Substitutions in a minibinder against a betaproteobacterial DUF1795 protein

The target, a DUF1795 domain-containing protein from Betaproteobacteria: MSIKQLNATYIPQEDRVLFRLTTHPSDEYRLWLSRARVAELLSQGEQAAIVKLQAEHPPQQAKAIAEFKQQVVQQTTPFTQFEPASRFPLGNEPILVHALRFEQQDQQQTLHLVLAGQKTLSLKLNDDLLAKLRLLLETMVDKANWGLAPKSGASPVPAPAPGGSSKHADRPDADEADPASPGGSKRLLH

The starting minibinder, 64 residues long: SWEEQERRMRRRYLALKRWLREQGASESLVRILERLYREYLRLAKELREFIARYGRPGELYLEP

The two are predicted to dock like this:
């Protein structure tokens, strides 16, 4: 499945997330995610983001890198308007997700969504797309005020030595005197 | 502001890089971190240019 766009919207009247995805050339899938499924997705998605690195690196190091990746995605993802599709293979009405799981094959994660009617929708996720999916759902947990343990990609890095833990906050940290001034960032223009 | 965001991300990067070296992390993992930071700088610049030209992107979700 070639994913084009992902979108998530909290629907208070249903106390569910409306999850929409489009595929090339122009198919749209509409799914309901309950609180429980979102919690499972975020928990398993965090583990899925770490698993590739754990094959070759200690778990704590792998987790720290995955968390840094999540911060990069959070700070750099432009969210554009969701584009309507022309086809709805599962119909216009959202279908409730009954179960989900992640499966790693080779270097890729696949998210399996078990739907009503014993249908399964499977999404192949590279690291970037997984991080974006997690970001979307973390945002919906906040909007829903569900009180889940968020922190999937925004968790503090291990030990204070890396600094900036819990700084998933949106607030600028103007009191930090970087050892390398803003000019240090320009060295990457080489 | 963009400058504050970049300074914060640079601090996190340097602290994490130092921590990895103190933990004896492999060079391949340090290189992954270095690539992520370069990617951050590139993507952050692209986002700033996008916002300067088109304004801030819309919300994460669309109305039904």
């Amino acid at each position: 499945m070639s994913i084009k766009q992902l979108n998530a919207t909290y629907i208070p009247q249903e106390d569910r997330v409306l999850f929409r995805l489009t595929t090339h050339p122009s198919d749209e899938y509409r799914l309901w995610l309950s609180r429980a499924r979102v919690a499972e997705l975020l928990s398993q998605g965090e583990q899925a983001a770490i698993v590739k690195l754990q094959a070759e690196h200690p778990p704590q190091q792998a987790k720290a890198i995955a968390e840094f990746k999540q911060q990069v995605v959070q700070q750099t993802t432009p969210f554009t308007q969701f584009e309507p599709a022309s086809r709805f293979p599962l119909g216009n009405e959202p279908i409730l997700v009954h179960a989900l799981r992640f499966e790693q094959q080779d270097q890729q994660q696949t998210l399996h969504l078990v739907l009503a009617g014993q249908k399964t929708l499977s999404l192949k996720l590279n690291d970037d797309l997984l991080a974006k999916l997690r970001l979307l759902l973390e945002t919906m947990v906040d909007k829903a005020n569900w009180g889940l343990a968020p922190k999937s990609g925004a968790s503090p890095v291990p030990a204070p030595a890396p600094g900036g833990s819990s700084k998933h906050a949106d607030r600028p940290d103007a009191d930090e005197a970087d050892p390398a001034s803003p000019g240090g960032s320009k060295r990457l223009l080489h | 502001s963009w400058e504050e965001q970049e300074r914060r991300m640079r601090r996190r990067y340097l602290a994490l890089k130092r921590w990895l070296r103190e933990q004896g992390a492999s060079e391949s993992l340090v290189r992954i971190l270095e690539r992520l930071y370069r990617e951050y700088l590139r993507l952050a610049k692209e986002l700033r240019e996008f916002i300067a030209r088109y304004g801030r992107p819309g919300e994460l979700y669309l109305e039904p």

The binder's two helices lie along a target helix that presents Q61, I65, F68, V72 and T76, while its C-terminal tail reaches toward the target's F79 loop and the strand around N7. All structures and binding outcomes here are computational predictions, and none has been tested in an experiment. Each mutant is built on the best design so far and compared with it, and substitutions always refer to the binder.

Y13E+W19L is predicted to bind far worse than the starting design. In the first helix, binder Y13 rests against target F68, and binder W19 covers target Q60 and Q61. Losing two aromatic rings while putting a charge beside a phenylalanine is plausibly costly, but the mutant cannot be placed reliably, and neither substitution can be singled out.

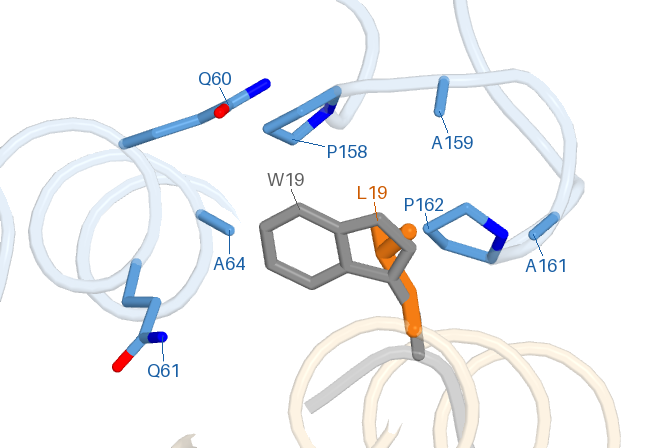
W19L is laid onto the earlier pose near target Q60, Q61 and A64, with the old side chain gray, the new one orange and target residues blue. The close-ups each come from a single predicted structure, whose polar contacts are dashed; some don't hold up in repeat predictions, and the text doesn't count them.

With P57G+L62D, predicted binding is essentially unchanged, and the starting design stays. Glycine gives up the proline's contacts with target P78 and F79, while position 62 only grazes the target as either leucine or aspartate. The tail may contribute little in this arrangement.

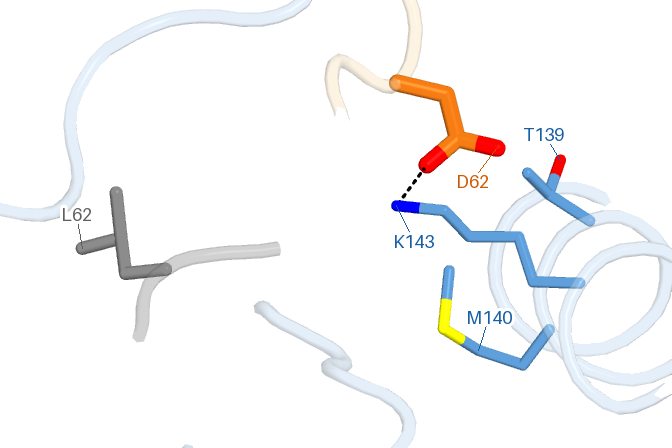
L62D is shown near target T139, M140 and K143, with the old binder laid onto the new pose.

R7H+L47W underperforms in silico. Binder position 7 makes no lasting contact in either form. In the second helix, L47 touches target T76 and P78, whereas tryptophan retains only P78 as the binder shifts, so the large ring may fit this spot poorly.

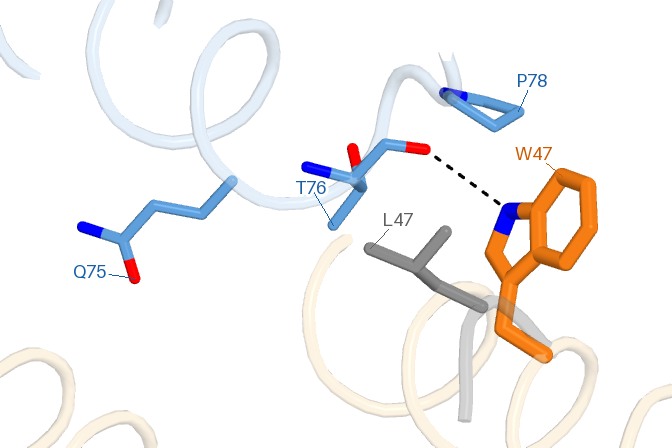
L47W is shown beside target Q75, T76 and P78.

M9R+L16I+L36V is predicted to impair binding. Binder M9 nestles among target F68, Q71, V72 and Q75; arginine hydrogen-bonds to Q71 but leaves F68 and V72. Binder I16 trades target A64 for V157, and V36 keeps the leucine's partners. Although binder R12 gains contacts, these may not repay the lost hydrophobic packing.

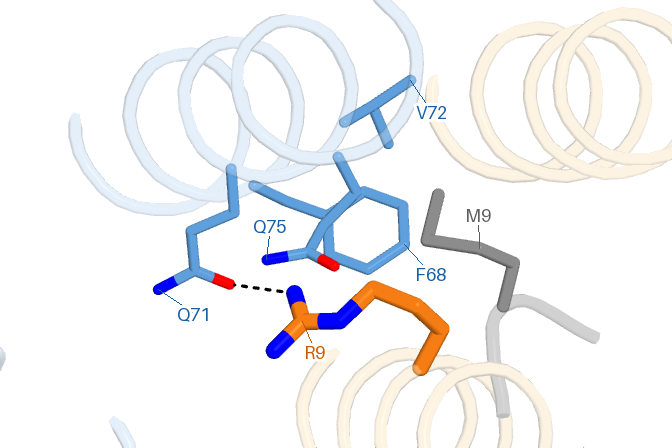
M9R is shown among target F68, Q71, V72 and Q75.

For L33F+Y40L+E59W, predicted binding is sharply reduced. Binder L33 normally meets target I65 and F68, and binder Y40 meets target V72 and T76, while E59 is peripheral. Reshaping the second helix's contact face is a likely cause, but no dependable model of the complex emerges to confirm it.

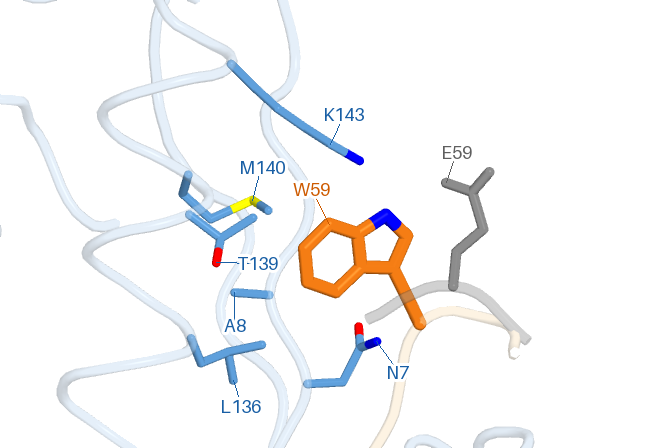
E59W is shown with target N7, A8, M140 and K143.

L29V+L62I+E63Y is computed to be unfavorable. The shorter valine keeps target H57 and I65 but loses Q61. In the tail, I62 finds target F82 and Y63 finds target T9, yet these additions bring no net benefit.

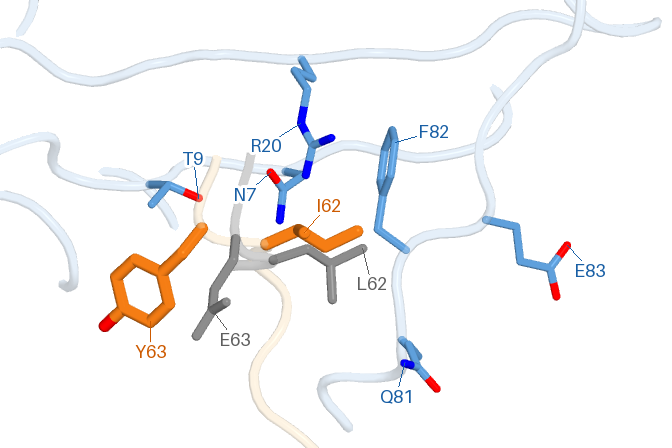
L62I+E63Y is shown near target N7, T9, R20 and F82.

L62I+E63D outperforms the starting design in silico and is carried forward. The pose shifts, and binder I62 now forms a backbone hydrogen bond with target L6, as paired strands do, and tucks its side chain against target F79, K132 and L136. Binder D63 only brushes target K4, Q5 and K132. Isoleucine suits a strand, but the previous mutant has it too, so context matters: aspartate near two lysines may favor this placement.

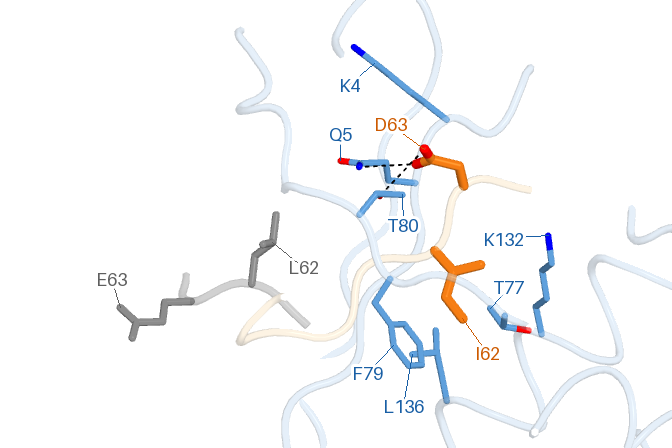
L62I+E63D is shown near target K4, F79, K132 and L136, with the old binder laid onto the new pose.

Q5F+L47K leaves predicted binding about the same and is not kept. Binder position 5 exchanges its hydrogen bond to target Q75 for contacts with target D170, R171 and P172. Binder K47 preserves the leucine's packing, hydrogen-bonds to the target backbone at Q75 and T77, and forms a salt bridge with target D173. Gains and losses may cancel.

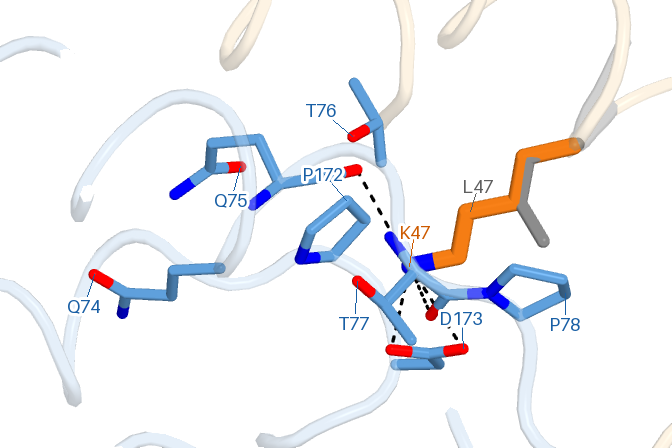
L47K is shown near target Q75, T77, P78 and D173, with the old binder laid onto the new pose.

R11M+Y61S is predicted to improve binding, and both substitutions join the best design so far. Binder position 11 stays out of the interface. S61 retains the tyrosine's contact with target F82 and adds hydrogen bonds to target N7 and T80. Nearby, binder E59 bonds to the backbone of target F82, and binder L60 pairs with the backbone of target A8 and reaches M140. A small side chain may let the tail settle closer, although the serine is not tested alone.

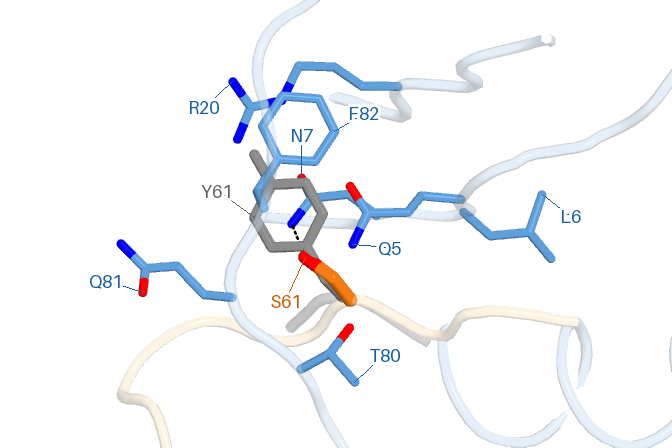
Y61S is shown with target N7, T80 and F82.

L33R+Y40H underperforms by a wide margin in silico, and no reliable pose is found. Both substitutions put more polar groups on the face that covers target I65, F68 and V72. The earlier mutant with nonpolar replacements here also fares badly, suggesting that shape matters along with hydrophobicity, though these two positions always change together.

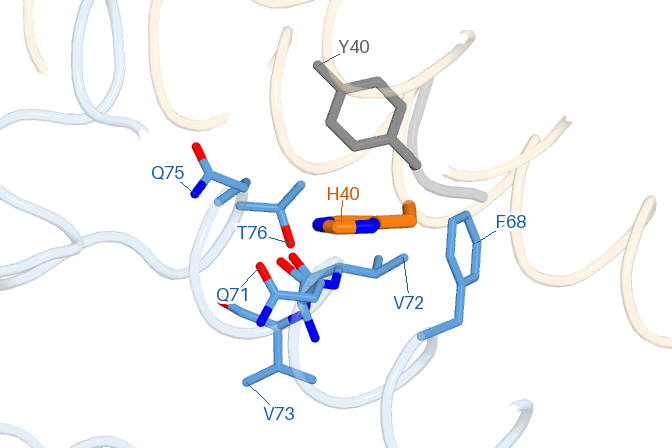
Y40H is laid onto the earlier pose beside target V72, Q75 and T76.

With P57G+L60E+I62A, predicted binding is reduced. Binder P57, L60 and I62 all surround target F79, and the latter two also reach the target helix bearing L136 and M140. None of the replacements holds a stable contact, and neighboring hydrogen bonds disappear. The tail's nonpolar side chains probably keep its backbone in place.

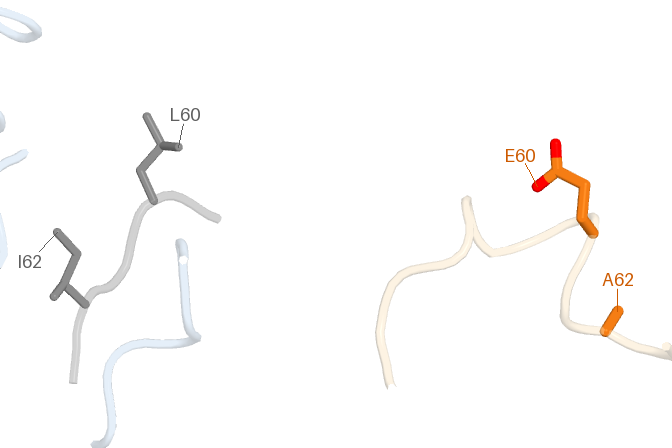
L60E+I62A is shown with the old binder laid onto the new pose and no target residue close enough to draw.

L29A+L60W+P64I is predicted to bind better and becomes the best design so far. Binder W60 keeps the leucine's backbone bonds and packing and adds target T139. Binder I64 retains target I3 and L129, adds K4, L6 and K132, and forms a backbone hydrogen bond with K4. Unlike proline, isoleucine has a backbone NH, which may help extend the strand pairing. These gains seem to outweigh the losses: A29 makes only glancing contact, binder L33 leaves target I65, and binder S61 loses a bond to target T80.

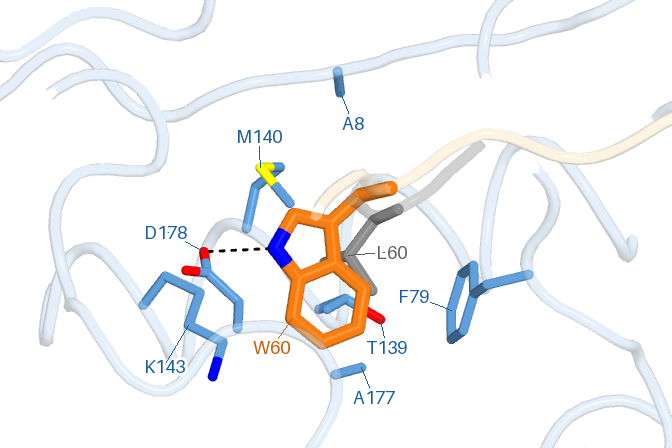
L60W is shown among target A8, F79, T139, M140 and K143.

I32L+L47F is computed to be neutral and is set aside. Binder L32 now rests on target I65, and F47 adds target Q75, T77 and P172 to the leucine's partners. The contacts do not explain why this extra packing brings no gain.

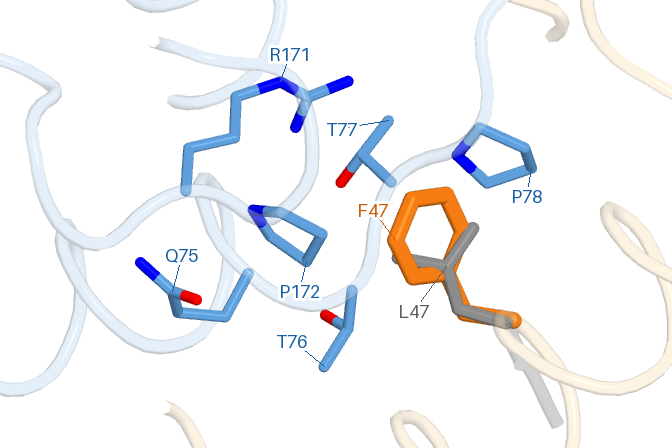
L47F is shown beside target Q75, T76, T77, P78 and P172.

L36F+E59K is predicted to bind worse. Binder F36 keeps target F68 and K69 and adds I65, and the shifted helices gain other contacts. Binder K59, however, loses the glutamate's packing and hydrogen bond with target F82. That loss may be responsible, though the bulkier residue at 36 could also contribute.

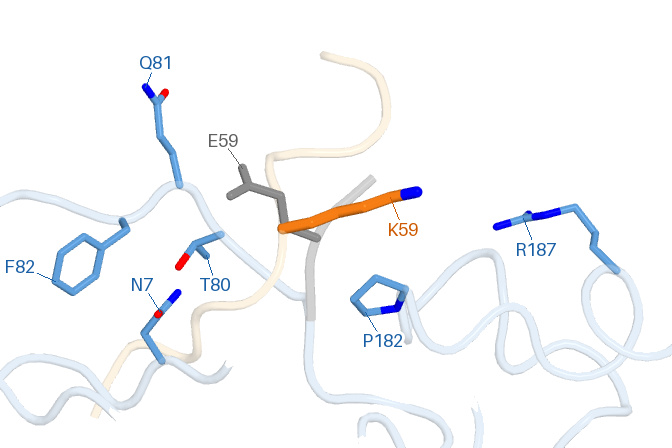
E59K is shown near target T80, Q81 and F82.

M9K+L20Q is computed to be strongly unfavorable. Binder M9 had filled the patch around target F68 and V72, and L20 had leaned on target Q61. Neither polar replacement keeps a contact, and the binder adopts a different pose. As with M9R, a charge at position 9 may be poorly suited to this patch.

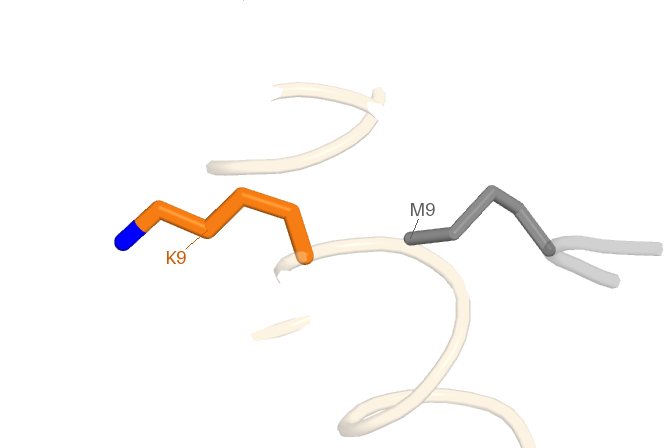
M9K is shown with the old binder laid onto the new pose and no target residue within drawing range.

The best design overall carries R11M+L29A+L60W+Y61S+L62I+E63D+P64I and is predicted to bind far better than the start, with a confidently modelled interface. Its sequence is: SWEEQERRMRMRYLALKRWLREQGASESAVRILERLYREYLRLAKELREFIARYGRPGEWSIDI

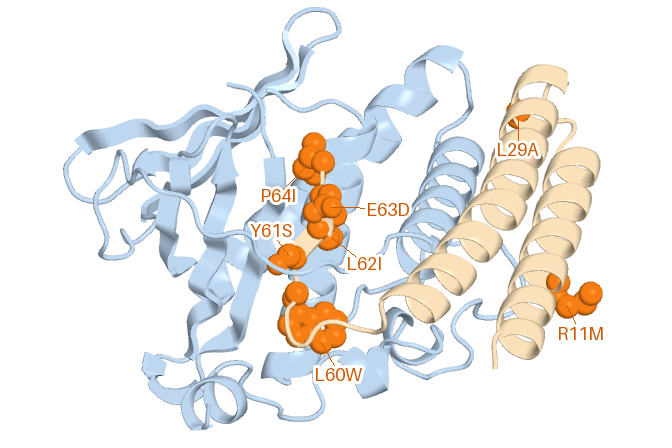
The final complex is shown with the target pale blue, the binder pale orange and the substituted side chains as orange spheres.

The predictions favor a binder that holds two parts of this target. Along the target helix around F68 and V72, they favor the original nonpolar and aromatic face: binder M9, Y13, L16, W19, L20, L33, L36 and Y40. Mutants that add charge to this face or reshape it all underperform in silico, and extra contacts at binder position 47 bring no evident reward.

Along the target strand from K4 to A8, the predictions favor a tail that pairs backbone to backbone and alternates in character. Hydrophobic binder W60, I62 and I64 cover target F79 and the helix from L129 to K143, while polar binder E59, S61 and D63 supply hydrogen bonds. Because substitutions come in groups, single-position advice is an inference, but the models argue against lysine at 59, a charge at 60, a bulky ring at 61, a very small side chain at 62 and proline at 64.